# Editing a minibinder against a Bacteroidales pyrophosphokinase

Let us begin with the surface that the binder covered: a helix carrying charged side chains around an exposed isoleucine, and beside it a strand with backbone available for hydrogen bonding. It belongs to our target, 2-amino-4-hydroxy-6-hydroxymethyldihydropteridine pyrophosphokinase from Bacteroidales.

The target sequence: MHTIYIALGSNLGEKEQNLIRAIKQIEKRIGQVIAQSAFIYTSPWGYESKNRFINAAIACTTQLSPEDLLLQTQLIEKKMGRTYYHKSGYEDRIIDLDILLYDDIEFNSKSLQIPHPLMCKRLFVLEPLVQIAADVVHPTQNKTILELFNEMNL

The starting minibinder, 69 residues long: MIIAAIELFEGEFEVDIYEKDERYVLHLDFKEFKTKEEAEKYAIKYAKENGYKIKKIEGGFALEDLFKR

Predicted complex (target, then binder):
């Protein structure tokens, strides 16, 4: 049994329902969601846009290996993207799922890096993540998520 | 603003109740039903039990607090 953290994002279609749907799919295919942030509207790079992102973070328990976890997140993204494509003709950005942390390990392969290599540079990841994981230590930065969040807001 | 969204997914009518403003969304409740009628009755019951006025919208209901201005 492992504890994992996943970032979720959507900027197309019914964004709230997209995040809700993705969380249900994570519980079905990956494991029990034990904490969920509020969903947070963000502006893409400081510009007001019709395509505003909505972002969230979750904590989940799983028995999946890092590679099988990646496979399941990719399957969820593909399944949801196909549904949106039929409605609008666009598939990208319906749902993005990013694996942030897997226990306290460092994992590196051709297709997967854990901790996520960009998570500490992304306020749209850290803001929701700090709501559920403030005291969690990033295994390679050796700082809490709260410390990383505060450093970005300087 | 509170939304009761009703959606058919994999043979079940899902009711998701969430609250949103300009910045945040909070998911409040989730139920599944075999029929759309049962799902709509649940949303109406939820609104009544929590003191909300209910309005039909595309894809579900908007729920308005009777005691807010």
């Amino acid at each position: 049994m492992h504890t994992i953290y996943i970032a979720l994002g959507s900027n197309l279609g019914e964004k709230e329902q997209n995040l809700i749907r993705a969380i249900k799919q994570i519980e079905k295919r990956i494991g029990q969601v034990i904490a969920q942030s509020a969903f947070i509207y963000t502006s893409p790079w400081g510009y007001e846009s019709k395509n505003r992102f909505i972002n969230a973070a979750i904590a989940c328990t799983t028995q999946l290996s890092p590679e099988d976890l990646l496979l399941q997140t990719q399957l969820i993204e593909k399944k949801m993207g196909r549904t949106y494509y039929h409605k609008s003709g666009y598939e990208d950005r319906i749902i993005d799922l990013d694996i942030l942390l897997y226990d306290d390990i460092e994992f590196n392969s051709k297709s997967l890096q854990i901790p996520h290599p960009l998570m500490c540079k992304r306020l749209f990841v850290l803001e929701p993540l700090v709501q559920i994981a403030a005291d969690v230590v990033h295994p390679t930065q050796n700082k809490t998520i709260l410390e990383l969040f505060n450093e970005m807001n300087l | 603003m509170i939304i009761a969204a009703i959606e058919l997914f994999e043979g079940e009518f899902e009711v998701d109740i969430y609250e949103k403003d300009e910045r945040y969304v909070l998911h409040l409740d989730f139920k599944e039903f075999k029929t759309k009628e049962e799902a709509e009755k649940y949303a109406i019951k939820y609104a009544k039990e929590n003191g909300y006025k209910i309005k039909k919208i595309e894809g579900g209901f908007a729920l308005e607090d009777l005691f807010k201005r």

The binder laid three strands across this surface. Each design was made from the best one so far, which I call the reference, and compared with it. Every structure and outcome here was computed, and none was measured.

## E14A and E22K

The sequence containing E14A and E22K was predicted to bind far more loosely than the reference. Binder E14, on the second strand, had formed salt bridges with target R21 and K24, while E22, in a loop, had hydrogen bonded through its backbone to target R52. Afterwards the binder could not be placed reliably. Losing two negative charges near basic residues may have been the cause, but this design could not separate the edits.

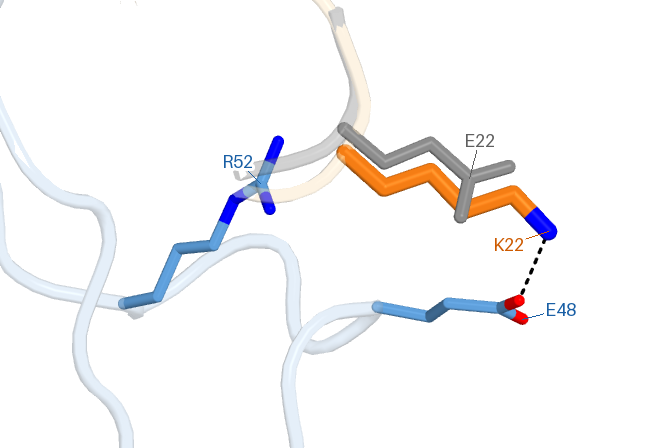
Binder edit E22K near target E48 and R52, with the old side chain gray, the new one orange and target residues blue. In every panel, a dashed line is a polar contact in that particular model; a bond that most other predictions lack is treated as absent in the text.

## F9D

When F9D was modeled, the complex was greatly destabilized. On the binder's first strand, F9 had rested against target R21, and with aspartate no convincing arrangement emerged. You might expect an acid to suit arginine, but arginine also offers a broad surface for packing, which the ring probably used better.

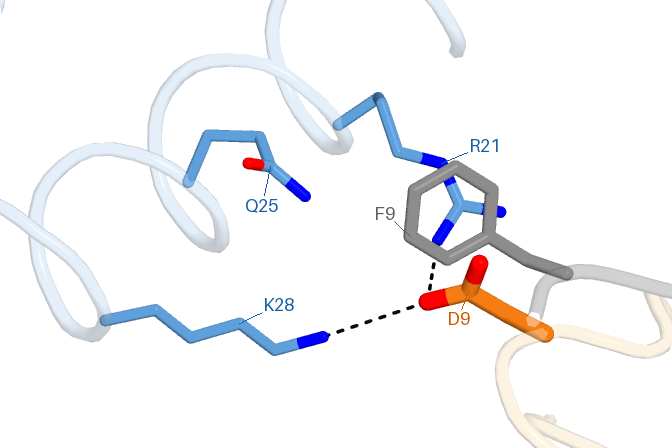
Binder edit F9D beside target R21, Q25 and K28.

## E10R

In the predictions, E10R appeared to compromise binding severely. From a binder loop, E10 had paired with target K28 and K79. The variant had no dependable docking position, plausibly because arginine turned attraction to those lysines into repulsion.

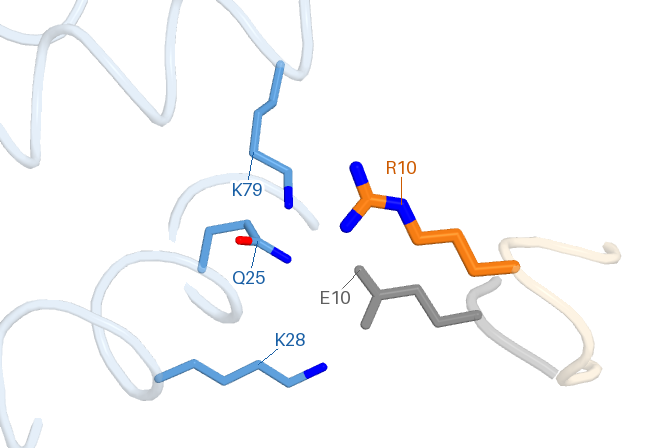
Binder edit E10R with target Q25, K28 and K79.

## F9R and E10K

Evaluated together, F9R and E10K gave much weaker predicted binding than the reference. The ring against target R21 and the acid paired with target K28 and K79 both became positive side chains, and the complex could no longer be modeled with confidence. Repulsion from this basic patch seemed likely, though each edit's share was unknown.

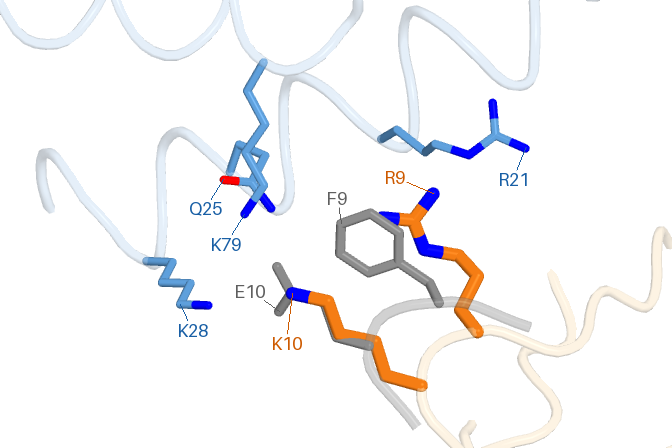
Binder edits F9R and E10K near target R21, Q25, K28 and K79.

## E7A and H27N

Introducing E7A and H27N raised the binder's predicted affinity, and this design replaced the start as the reference. On the first strand, A7 gave up a salt bridge to target R21 and only grazed that residue and target Q17. On the third, N27 lay against target I20, as histidine had.

Elsewhere, binder F30 gained contact with target I20, binder E14 and D16 lost their salt bridges to target K24, and binder R23 left target I40. These contacts did not readily explain the gain, and neither edit was tested alone.

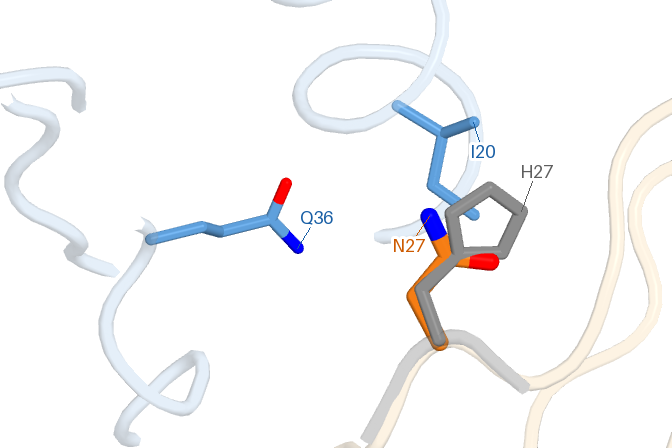
Binder edit H27N beside target I20 and Q36.

## R23Q

Predicted binding after R23Q was worse than that of the reference. This binder loop residue kept its backbone hydrogen bond with target Y41 but lost its salt bridge to target E127. The missing charge was the likely cost, and a new contact between binder F9 and target M80 evidently did not repay it.

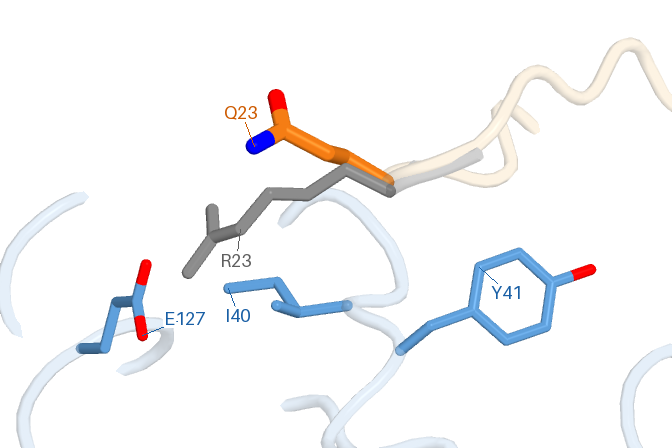
Binder edit R23Q with target I40, Y41 and E127.

## F9I and D16E

The sequence containing F9I and D16E bound more loosely in the model. Binder F9 had touched target R21 and Q25, whereas isoleucine reached only R21. On the second strand, binder E16 met target Q17 and I20, as aspartate had. Binder N27 gained a hydrogen bond to target Q36 and contact with target F39. Reduced packing at position 9 may have outweighed those gains, but either edit could have been responsible.

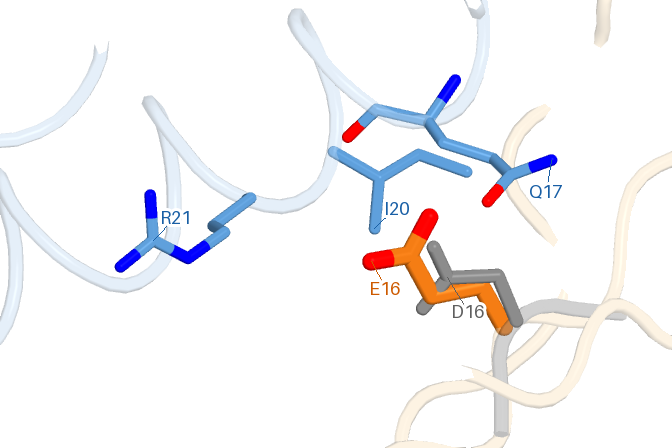
Binder edit D16E near target Q17, I20 and R21.

## L8I

When L8I was modeled, the complex was stabilized, and the edit was carried forward. Both side chains merely brushed target R21, so the contacts offered no explanation. Isoleucine generally favors strands, and it may have steadied the binder's first strand, where it sat.

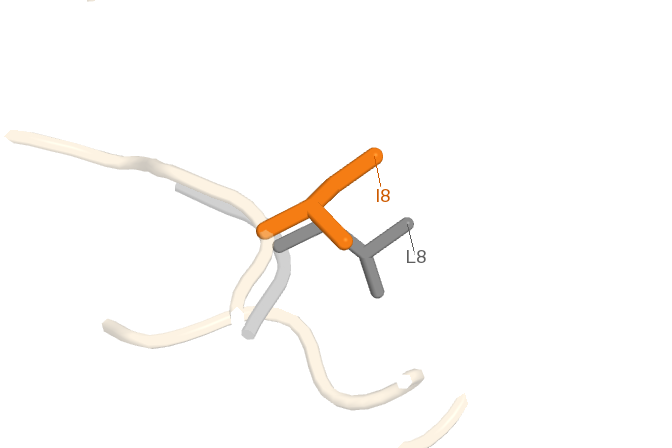
Binder edit L8I, with no target residue close enough to be drawn.

## Y24F

According to the predictions, Y24F appeared roughly neutral, and the reference stayed. Either ring on the binder's third strand leaned on target I40, suggesting that the tyrosine hydroxyl added little.

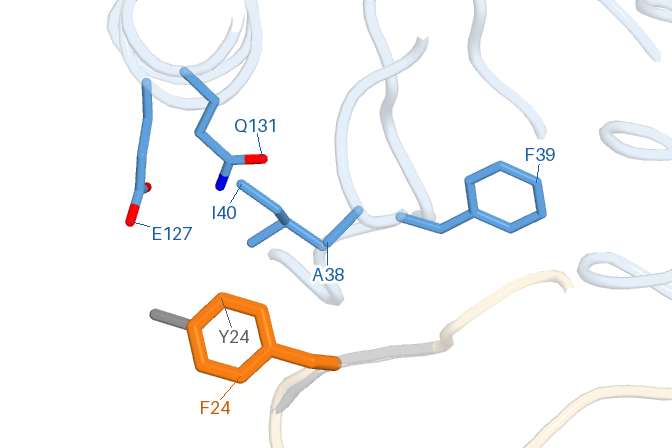
Binder edit Y24F with target A38, F39, I40, E127 and Q131.

## V25L

On evaluation, V25L was predicted to bind far more weakly than the reference. Like valine, leucine on the third strand contacted target E16, F39, Y41 and I54 and shared a backbone hydrogen bond with F39. Nearby, binder K20 gained contact with target Y41, while binder Y18 lost contact with target I20. My inference is that valine already filled the space, and the extra carbon nudged the binder's sheet out of position.

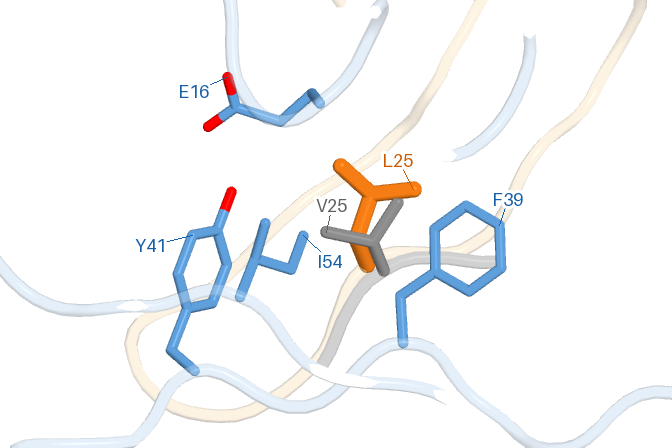
Binder edit V25L among target E16, F39, Y41 and I54.

## Y18K

Introducing Y18K sharply lowered predicted affinity. From the second strand, binder Y18 had covered target E16 and I20, and with lysine no trustworthy placement was found. Although lysine could in principle pair with that glutamate, the broad aromatic surface apparently mattered more.

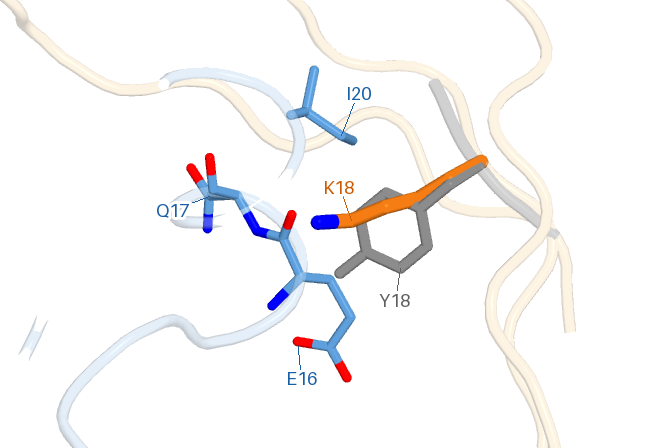
Binder edit Y18K, laid onto the earlier design's pose, with target E16, Q17 and I20.

## R23K

Computed binding after R23K was on par with that of the reference, so arginine stayed. Lysine preserved both the backbone bond with target Y41 and the salt bridge to target E127, and also touched target I40. Recall that glutamine had kept the backbone bond and still fared worse. Together, these designs pointed to positive charge as the useful feature.

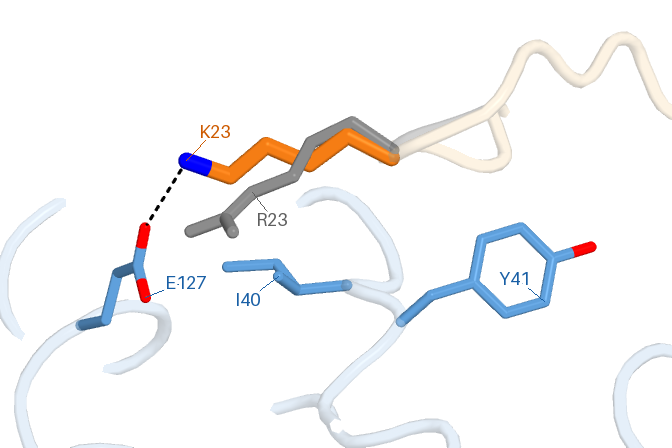
Binder edit R23K with target I40, Y41 and E127.

## E14A

The sequence containing E14A was predicted to bind far more loosely. In this reference, binder E14 had formed a salt bridge with target R21, and with alanine the binder's position became uncertain. We met this edit earlier alongside E22K. Here it was damaging alone, which suggested that this pairing with R21 mattered more than the one binder E7 had supplied.

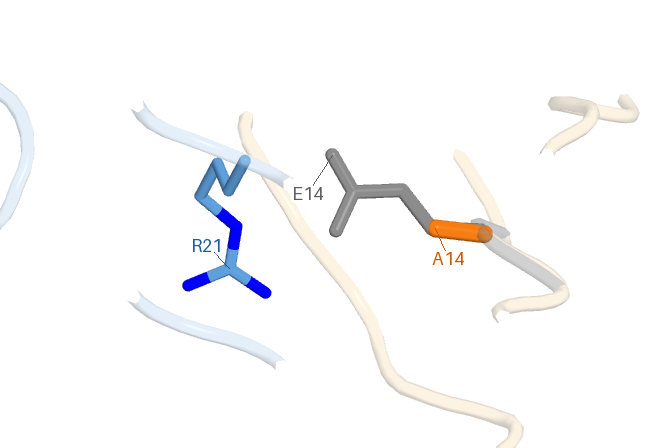
Binder edit E14A, laid onto the earlier design's pose, beside target R21.

## F30M

When F30M was modeled, the stability of the complex was essentially unaffected, and the edit was not kept. Methionine on the third strand lay against target I20 and K24, just as phenylalanine had. Binder D16 gained a hydrogen bond to target Q17, and binder N27 reached target F39, with no net benefit. A sizable nonpolar side chain seemed sufficient here.

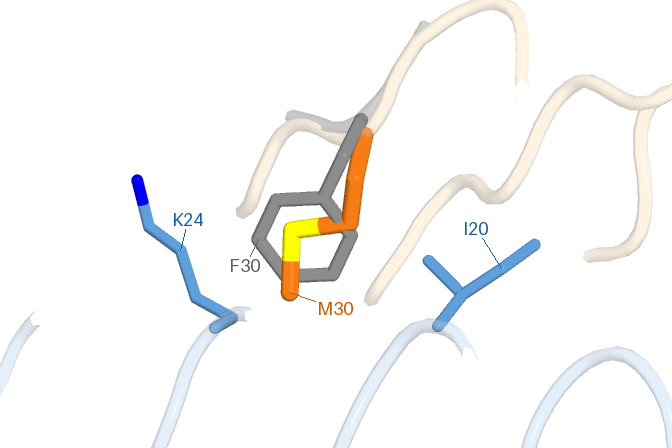
Binder edit F30M beside target I20 and K24.

## D16M

In the predictions, D16M appeared to boost binding greatly, and this design became the reference. The second-strand residue kept the same partners, target Q17 and I20, while binder N27 gained contact with target F39. That gain had also appeared in designs that did not improve, so the chemistry at position 16 was the likelier explanation. Holding a carboxylate against isoleucine costs it favorable contact with water, whereas methionine can cover the same surface with a flexible, nonpolar chain.

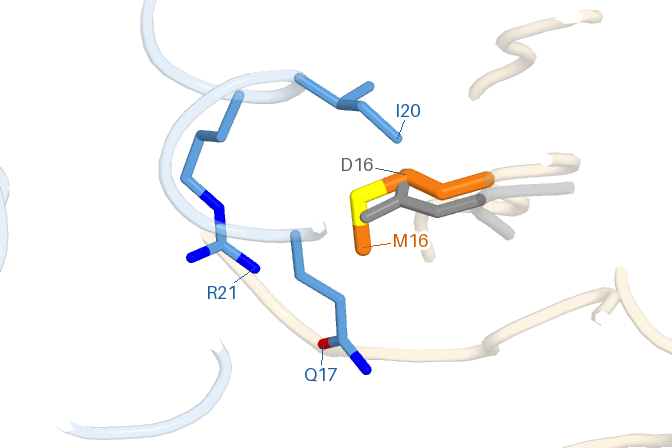
Binder edit D16M near target Q17, I20 and R21.

## F30E

Predicted binding after F30E was worse than that of the reference. Binder E30 still touched target I20, but lost the ring's contact with target K24 and sat close to target E27. Repulsion between the acids, along with less nonpolar surface, could explain why glutamate fell short where methionine had been tolerated.

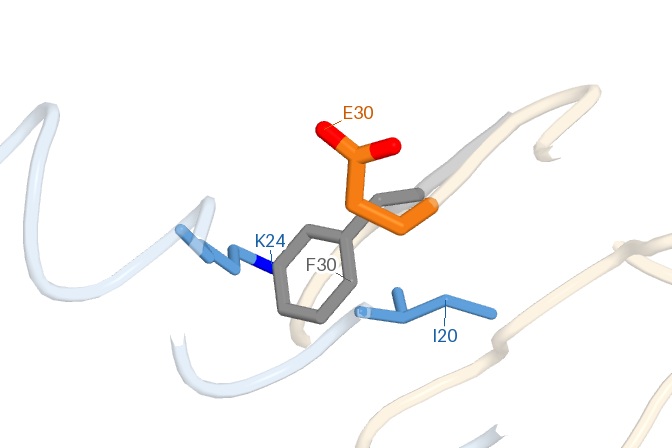
Binder edit F30E beside target I20 and K24.

## E7A, L8I, D16M and H27N together

The best design overall carried E7A, L8I, D16M and H27N. It was predicted to bind far better than the start, with a confidently modeled interface.

Its sequence: MIIAAIAIFEGEFEVMIYEKDERYVLNLDFKEFKTKEEAEKYAIKYAKENGYKIKKIEGGFALEDLFKR

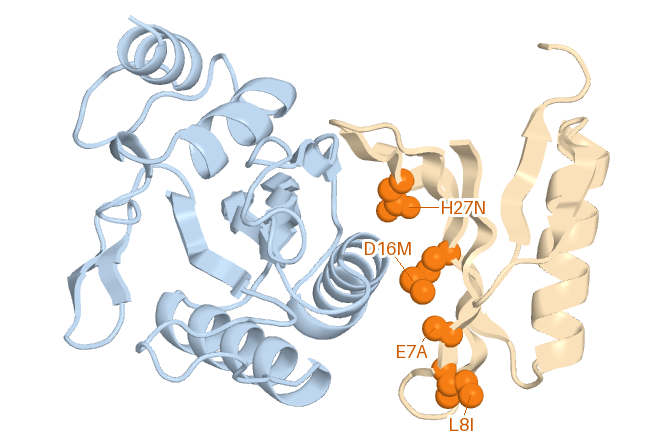
The whole final complex, with the target pale blue, the binder pale orange and side chains that differ from the start as orange spheres.

So what did this target want from a binder? At the center, the predictions favored nonpolar cover for target I20: methionine at binder position 16, tyrosine at 18, and phenylalanine or methionine at 30. Along the target's strand, they favored a compact valine at binder position 25, accepted either ring at 24, and retained backbone hydrogen bonds to target F39 and Y41.

Around that center, they favored matching charges, with binder E14 facing target R21, binder E10 facing target K79, and arginine or lysine at binder position 23 facing target E127. They also preferred phenylalanine at binder position 9, isoleucine at 8 and, as a pair, A7 and N27.

They argued against bringing positive charge to the target's basic patch, removing the charge at binder position 14 or 23, enlarging binder V25 to leucine, and replacing the binder's rings at 9, 18 or 30 with charged side chains, even when an opposite charge lay nearby.